# A nanobody against a Cupriavidus AsnC family regulator

The target is an AsnC family transcriptional regulator from Cupriavidus.

Target sequence: MPATADPTLRLDFRLTDDDLLGAMEWVLANARRTGLALQQLRFDASARHLVNATLTAADADRLHLFVRRLGNGMDVEILMADFGEDEPAADGRPGVPAAAEPELALHA

Starting nanobody, numbered sequentially along the chain: QLQLQESGPGLVKPSETLSLTCTVSGGSVSSRGYIWGWIRQPPGKGLEWIGHILFGEITKYNPSLENRVTISVDTSKNQFSLKLSSVTAADTAVYYCARLKWASRLSVRVRVRGQGTLVTVSS

This is the structural model for those sequences.
Amino acid sequence: MPATADPTLRLDFRLTDDDLLGAMEWVLANARRTGLALQQLRFDASARHLVNATLTAADADRLHLFVRRLGNGMDVEILMADFGEDEPAADGRPGVPAAAEPELALHA
Amino acid sequence: QLQLQESGPGLVKPSETLSLTCTVSGGSVSSRGYIWGWIRQPPGKGLEWIGHILFGEITKYNPSLENRVTISVDTSKNQFSLKLSSVTAADTAVYYCARLKWASRLSVRVRVRGQGTLVTVSS
Repeated sequence: MPATADPTLRLDFRLTDDDLLGAMEWVLANARRTGLALQQLRFDASARHLVNATLTAADADRLHLFVRRLGNGMDVEILMADFGEDEPAADGRPGVPAAAEPELALHA
Repeated sequence: QLQLQESGPGLVKPSETLSLTCTVSGGSVSSRGYIWGWIRQPPGKGLEWIGHILFGEITKYNPSLENRVTISVDTSKNQFSLKLSSVTAADTAVYYCARLKWASRLSVRVRVRGQGTLVTVSS
């Protein structure tokens, strides 16, 4: 959206504690305390407790703080955090194409 | 413009620890949202992800190497490092440090990398 859309985080994480409700409550409390707005949330127990979430905030610093807090939590494993802010920064070398960037699997 | 440069010994004896450092220039190793990682290419083979670090503290490692790998950040020197313990000839490869971005929860894309440094494991 070209208009003034709030910074957006697409986040995948796994709840690793037996108390799934307590772990999710902790995640949501941290999001609220950090001033994030929840846009979408999906939990799938059959996918090893995978959570897909989309969150927004008034500024990107809040999204980063939230992810850092989650990553330091004992009951959460971060699988992906896409802030949508990664621009293709050319290395400044003329004639070096930004074409096919290698994509590597995270597990074998 | 962001540039990465690997440094470290090019020859390591079997059973010892391979240690490499990546110096970041034209940007900060502390930049938010960046994933800093190590990848390698053994002779005649494709690129293999070794591991990465998010926010200088949240690490993830290739499961086939997990018990031998440590990645860390030194913000005061604008560097991040790789240690791979108990090396064998199978660890001979060109090693690259890289800025990575999530492509999915199962993959990363190499956005910027260094020139690479050959590390040979040999007696």

Every structure and every effect on binding described here comes from computation, not from experiment.

## CDR1 and the CDR3 strand

The first candidate, Arg32Leu/Arg105Ser, is predicted to leave the binder holding the target less tightly. Arg32 forms a salt bridge with target Asp61, while Arg105 pairs with target Asp12 and lies against Leu50 and Leu79. The variant cannot be placed reliably, but losing both bridges is a plausible cost. The starting design stays.

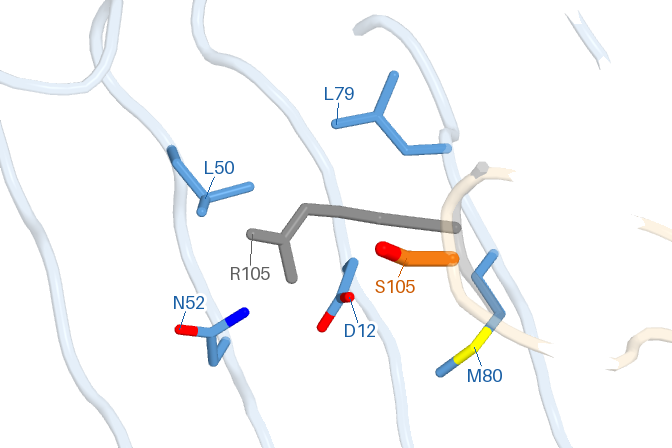
Arg105Ser overlaid on the earlier pose near target Asp12, Leu50 and Leu79, with the old side chain gray, the new one orange and target residues blue. Each close-up shows one of several predicted models, with close polar atoms joined by dashes; some don't hold up in repeat predictions, and the text doesn't count them.

Under Arg32Tyr/Phe55Trp/Ser107His, the interface is expected to become much weaker. Phe55 sits among target His64, Val67, Arg68 and Phe83, and Ser107 hydrogen-bonds to target Glu103. Bulkier rings may not fit there, though no dependable model shows where they go.

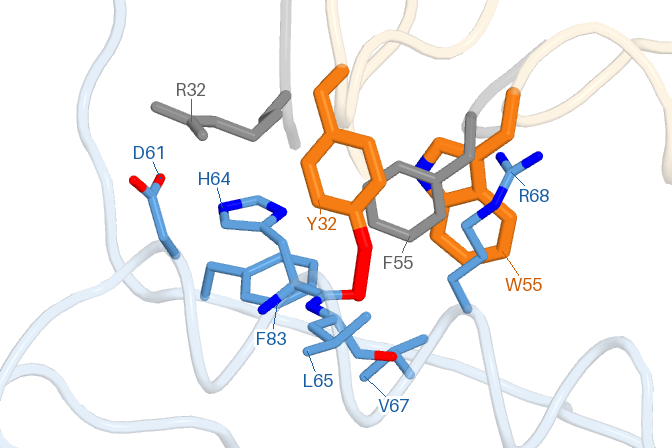
Phe55Trp and Arg32Tyr with target Asp61, His64, Val67, Arg68 and Phe83.

In simulations, Arg32Ser/Val110Ile/Arg111Gly binds less favorably than the starting design. It gives up the arginines that pair with target Asp61, Asp86 and Glu101, and glycine may loosen the CDR3 strand. With its placement uncertain, the cause remains open.

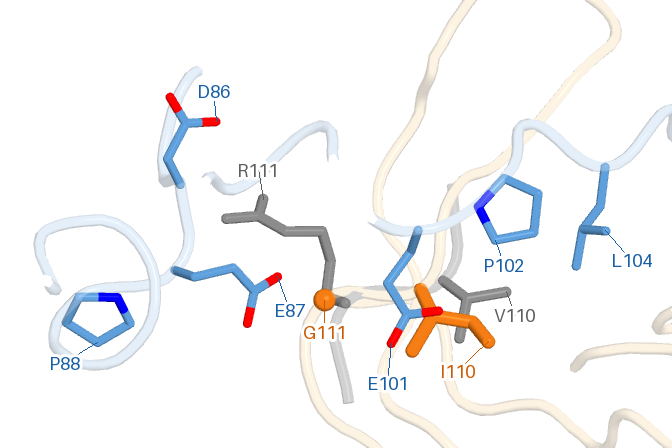
Val110Ile and Arg111Gly with target Asp86, Glu101, Pro102 and Leu104.

Arg32Gly/Arg109Asn/Val110Tyr leaves predicted binding much looser. Arg109 normally bridges to target Glu103, and Val110 nestles against target Pro102 and Leu104. The new contacts are unresolved, but asparagine lacks the charge and tyrosine may be too large.

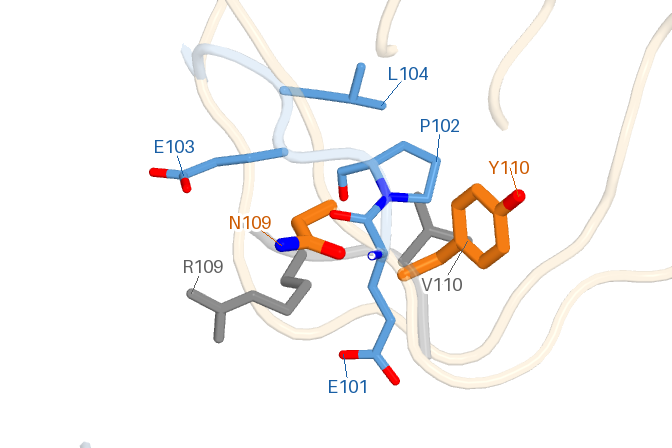
Arg109Asn and Val110Tyr overlaid on the earlier pose, beside target Glu101 through Leu104.

Under Gly33Met/Leu54Ile/Arg111Tyr, the modelled interface is about as strong as before. Met33 and Ile54 only graze the target, and Tyr111 loses the bridges to target Asp86 and Glu101. Other bridges also go, perhaps offset by binder His52 meeting target Leu106 and binder Lys60 bonding to the backbone of target Ile78. The swaps are not kept.

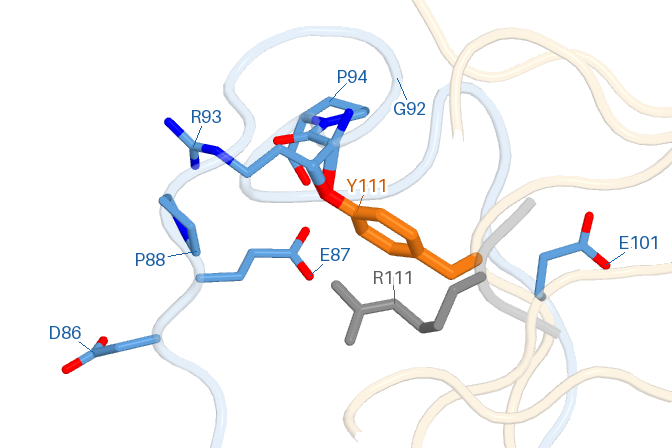
Arg111Tyr with target Asp86, Glu87, Pro88 and Glu101.

The simulated Arg32His/Ile58Asp/Val108Arg variant binds far less favorably than the starting design. Ile58 rests on target Gly71, while Val108 pairs its backbone with target Leu104 and leans on target Leu106. No trustworthy arrangement emerges, but charges would plausibly suit these nonpolar contacts poorly.

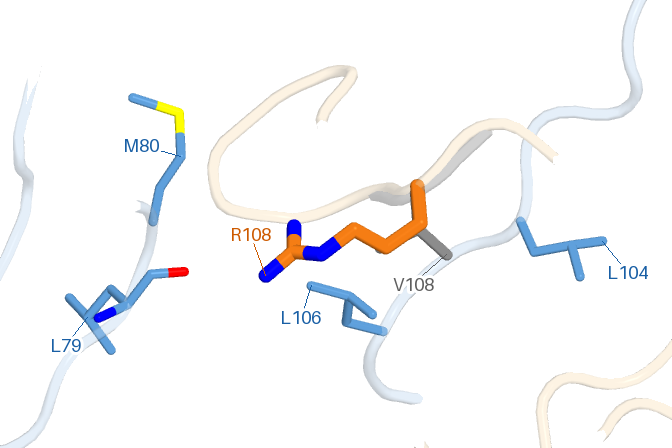
Val108Arg overlaid on the earlier pose, among target Leu79, Met80, Leu104 and Leu106.

## CDR2 and the target's acidic tail

Glu57Ile/Val110Ile/Arg111Leu is predicted to tighten binding and becomes the best design so far. Ile57 gives up a salt bridge to target Arg68, Ile110 stays against target Leu104, and Leu111 finds no steady partner in place of arginine's two bridges. Binder Lys101 also loses its bridge to target Asp86. These changes are mostly losses and do not explain the gain.

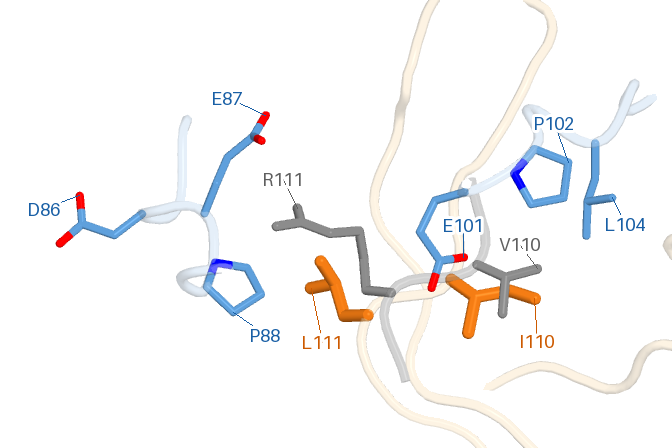
Arg111Leu and Val110Ile with target Asp86, Glu101, Pro102 and Leu104.

Under Gly33Leu/Phe55Met/Ser107Asp, the computed interface becomes neither clearly stronger nor weaker, so the swaps are dropped. Met55 lets go of target His64, Val67 and Phe83, but Leu33 now covers those same residues, which suggests that one loop can stand in for another. Asp107 trades a hydrogen bond to target Glu103 for a close approach of like charges.

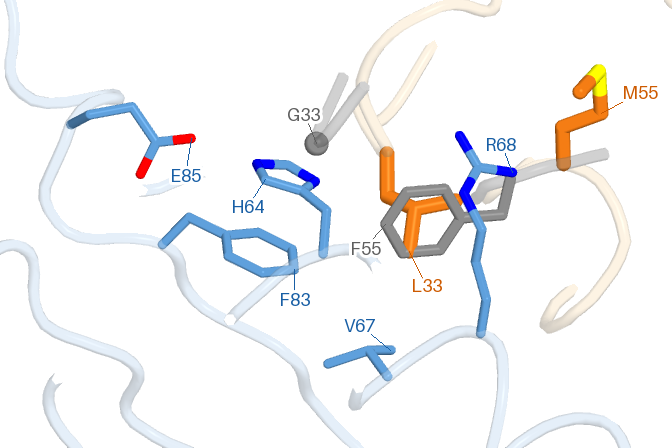
Gly33Leu and Phe55Met with target His64, Val67, Arg68 and Phe83.

In simulations, Tyr34Phe/Ser107Ala/Leu111Val binds about as favorably as the best design so far, which stays. Positions 34 and 111 have little contact before or after. Ala107 still touches target Glu103 without the hydrogen bond, so that bond seems dispensable.

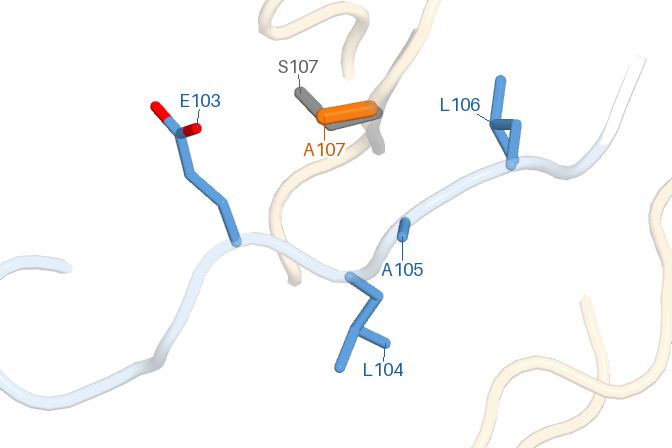
Ser107Ala with target Glu103 through Leu106.

Ser104Tyr/Arg109Ile is expected to leave the binder far less tightly bound. Ser104 only brushes target Met80, where tyrosine might crowd, and isoleucine cannot replace Arg109's bridge to target Glu103. Either could matter, as the variant has no reliable placement.

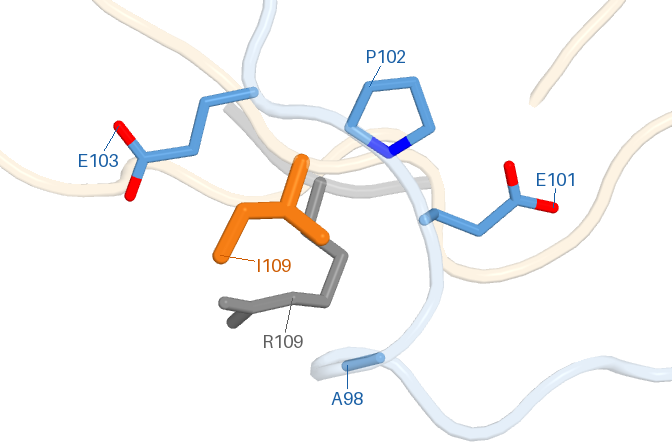
Arg109Ile with target Glu101, Pro102 and Glu103.

Under Ser107Asp/Arg109Tyr/Ile110Arg, the predicted interface weakens greatly. The new geometry is uncertain, but in the old one target Glu103 would lose its positive partner and face an acid instead. Arg110 would also bring a charge to where isoleucine meets target Leu104.

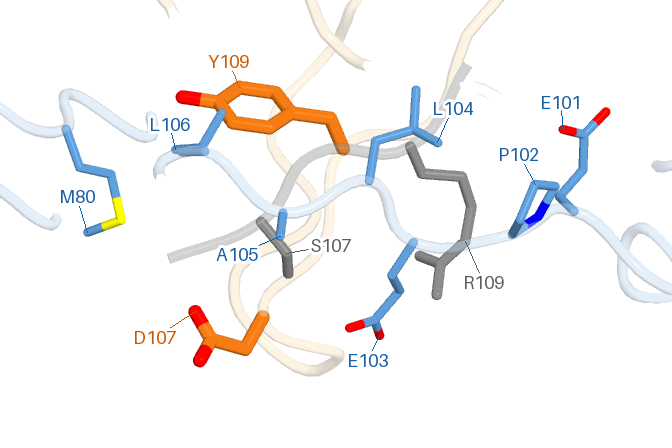
Arg109Tyr and Ser107Asp overlaid on the earlier pose, beside target Glu101 through Leu106.

## CDR1 and the edges of the paired strand

In simulations, Arg32Gly/Leu106Asp binds far more favorably than the best design so far, and both swaps carry forward. Gly32 gives up the bridge to target Asp61, while binder Asp106 keeps the backbone hydrogen bond to target Leu106. Elsewhere, binder Ile57 settles against target Arg68, and target Leu79 gains a backbone hydrogen bond from binder Trp102 and contact with binder Arg105. Removing the long arginine may let the loops seat better.

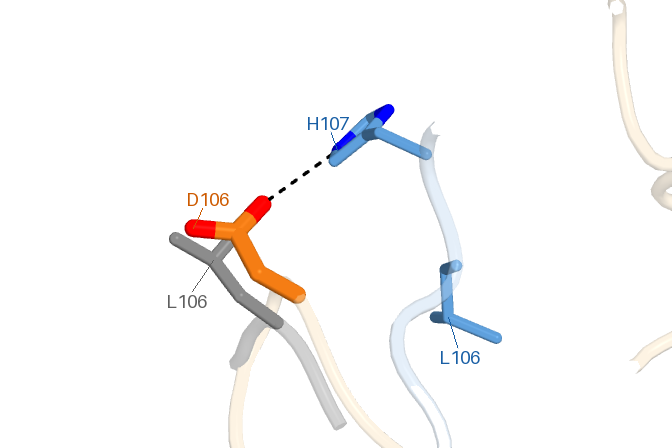
Binder Leu106Asp with target Leu106 and His107.

Asp106Leu/Ile110Val leaves predicted binding about as tight and is not kept. Binder Leu106 retains the backbone bond and adds contact with target His107, while Val110 slips away from target Leu104. That points to Gly32 as the likelier source of the preceding gain, although the two swaps here could be cancelling each other.

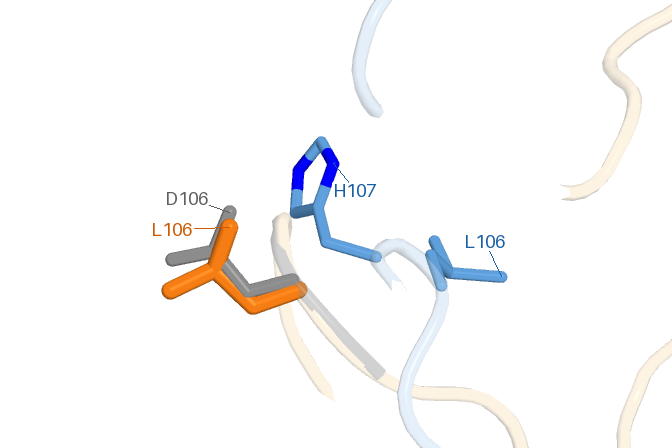
Binder Asp106Leu with target Leu106 and His107.

Under Gly33Arg/Tyr34His/Leu111Trp, the modelled interface becomes much weaker. Arg33 reaches target His64, His34 has no lasting contact, and Trp111 engages target Glu87, Val96 and Pro97. Meanwhile, binder Trp102 shifts its hydrogen bond from target Leu79 to Ala81, and binder Arg105 leaves target Leu50. The added bulk may gain peripheral contacts at the expense of the central fit.

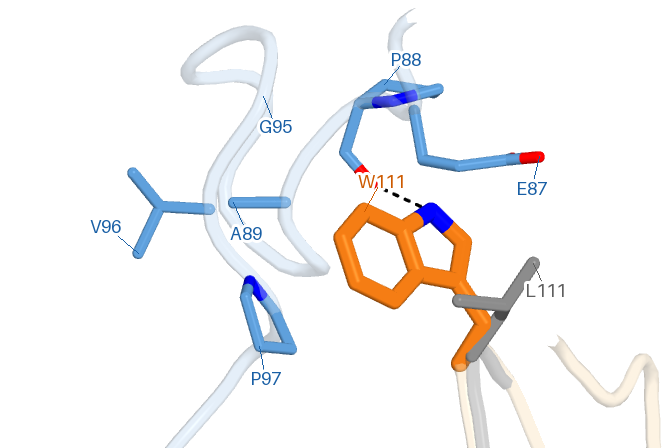
Leu111Trp with target Glu87, Pro88, Val96 and Pro97.

## Aromatic contacts on the target's strand and helix

The simulated Trp102Tyr/Asp106Gly variant binds far less favorably than the best design so far. Tyr102 still covers target Met80 and Ala81 but loses the hydrogen bond to Leu79, and binder Arg105 no longer lies snugly against target Asp12 and Leu79. Gly106 keeps its backbone bond, though its flexibility may add to the cost of losing the indole.

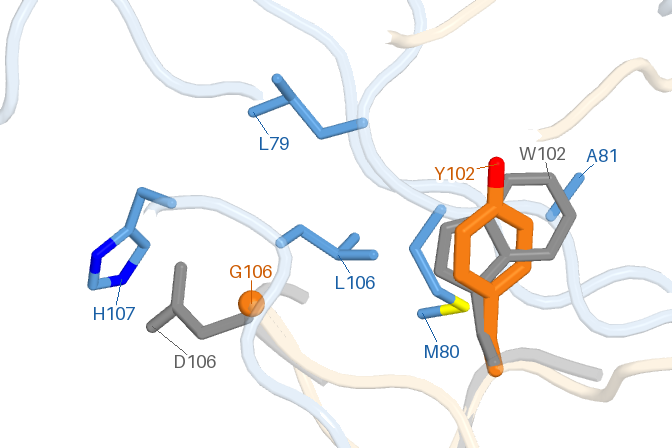
Trp102Tyr and Asp106Gly with target Leu79, Met80, Ala81 and Leu106.

Phe55Gln/Asp106Met is predicted to loosen binding greatly. Gln55 offers a hydrogen bond to target Arg68 in place of the ring's broad contact with His64, Val67, Arg68 and Phe83, and binder Ile57 and Ile58 lose helix contacts too. Met106 behaves like the tolerated leucine, so suspicion falls mainly on position 55.

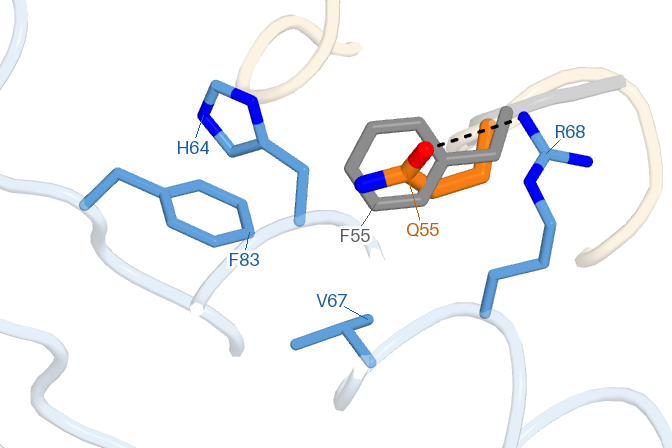
Phe55Gln with target His64, Val67, Arg68 and Phe83.

Under Phe55Gly/Ile57Glu/Ile110Val, the interface is expected to become far weaker. Gly55 scarcely reaches target Arg68, and Val110 only skims the target's tail. Glu57 stays against target Arg68 and hydrogen-bonds to Asn72, apparently too little to make up for the lost packing.

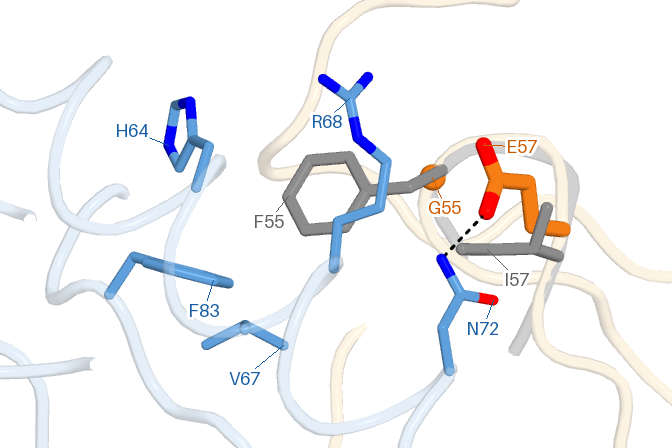
Phe55Gly and Ile57Glu with target His64, Val67, Arg68, Asn72 and Phe83.

## The whole interface

The best design overall is Arg32Gly/Glu57Ile/Leu106Asp/Val110Ile/Arg111Leu. It is predicted to bind far better than the start, with moderate confidence in the modelled interface.

Final sequence: QLQLQESGPGLVKPSETLSLTCTVSGGSVSSGGYIWGWIRQPPGKGLEWIGHILFGIITKYNPSLENRVTISVDTSKNQFSLKLSSVTAADTAVYYCARLKWASRDSVRILVRGQGTLVTVSS

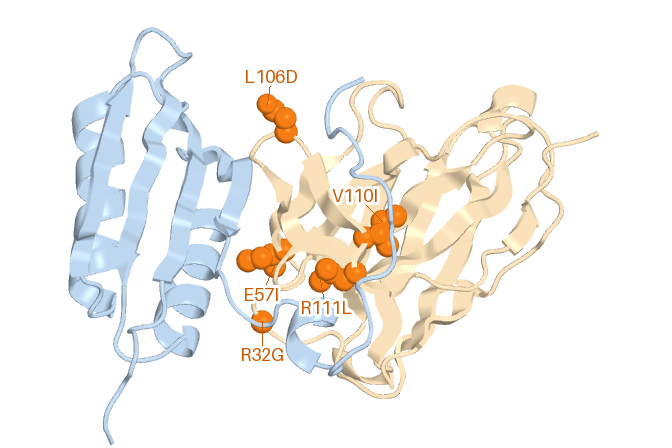
The final complex, with the target pale blue, the binder pale orange and the side chains that differ from the start as orange spheres.

Because every candidate combines swaps, preferences at single positions are inferences. On the target's helix, the predictions favor hydrophobic cover from binder Phe55, Ile57 and Ile58, with glycine at nearby position 32. Around target Leu79, they favor binder Trp102 for its packing and hydrogen bond, and binder Arg105 for its bridge to target Asp12.

Along the target's tail, they favor CDR3 backbone pairing with alternating side chains: nonpolar Val108 against target Leu106, positive Arg109 toward target Glu103, and isoleucine or valine at 110. The binder's framework residues Ile39, Leu47 and Trp49 add nonpolar contact with this tail. Binder positions 106, 107 and 111 are more forgiving.

The predictions argue against charges at binder positions 58, 108 and 110, against replacing Trp102, Arg105 or Arg109, and against removing Phe55 unless another hydrophobic side chain covers its patch. The starting salt bridges from binder positions 32, 57 and 111 appear expendable.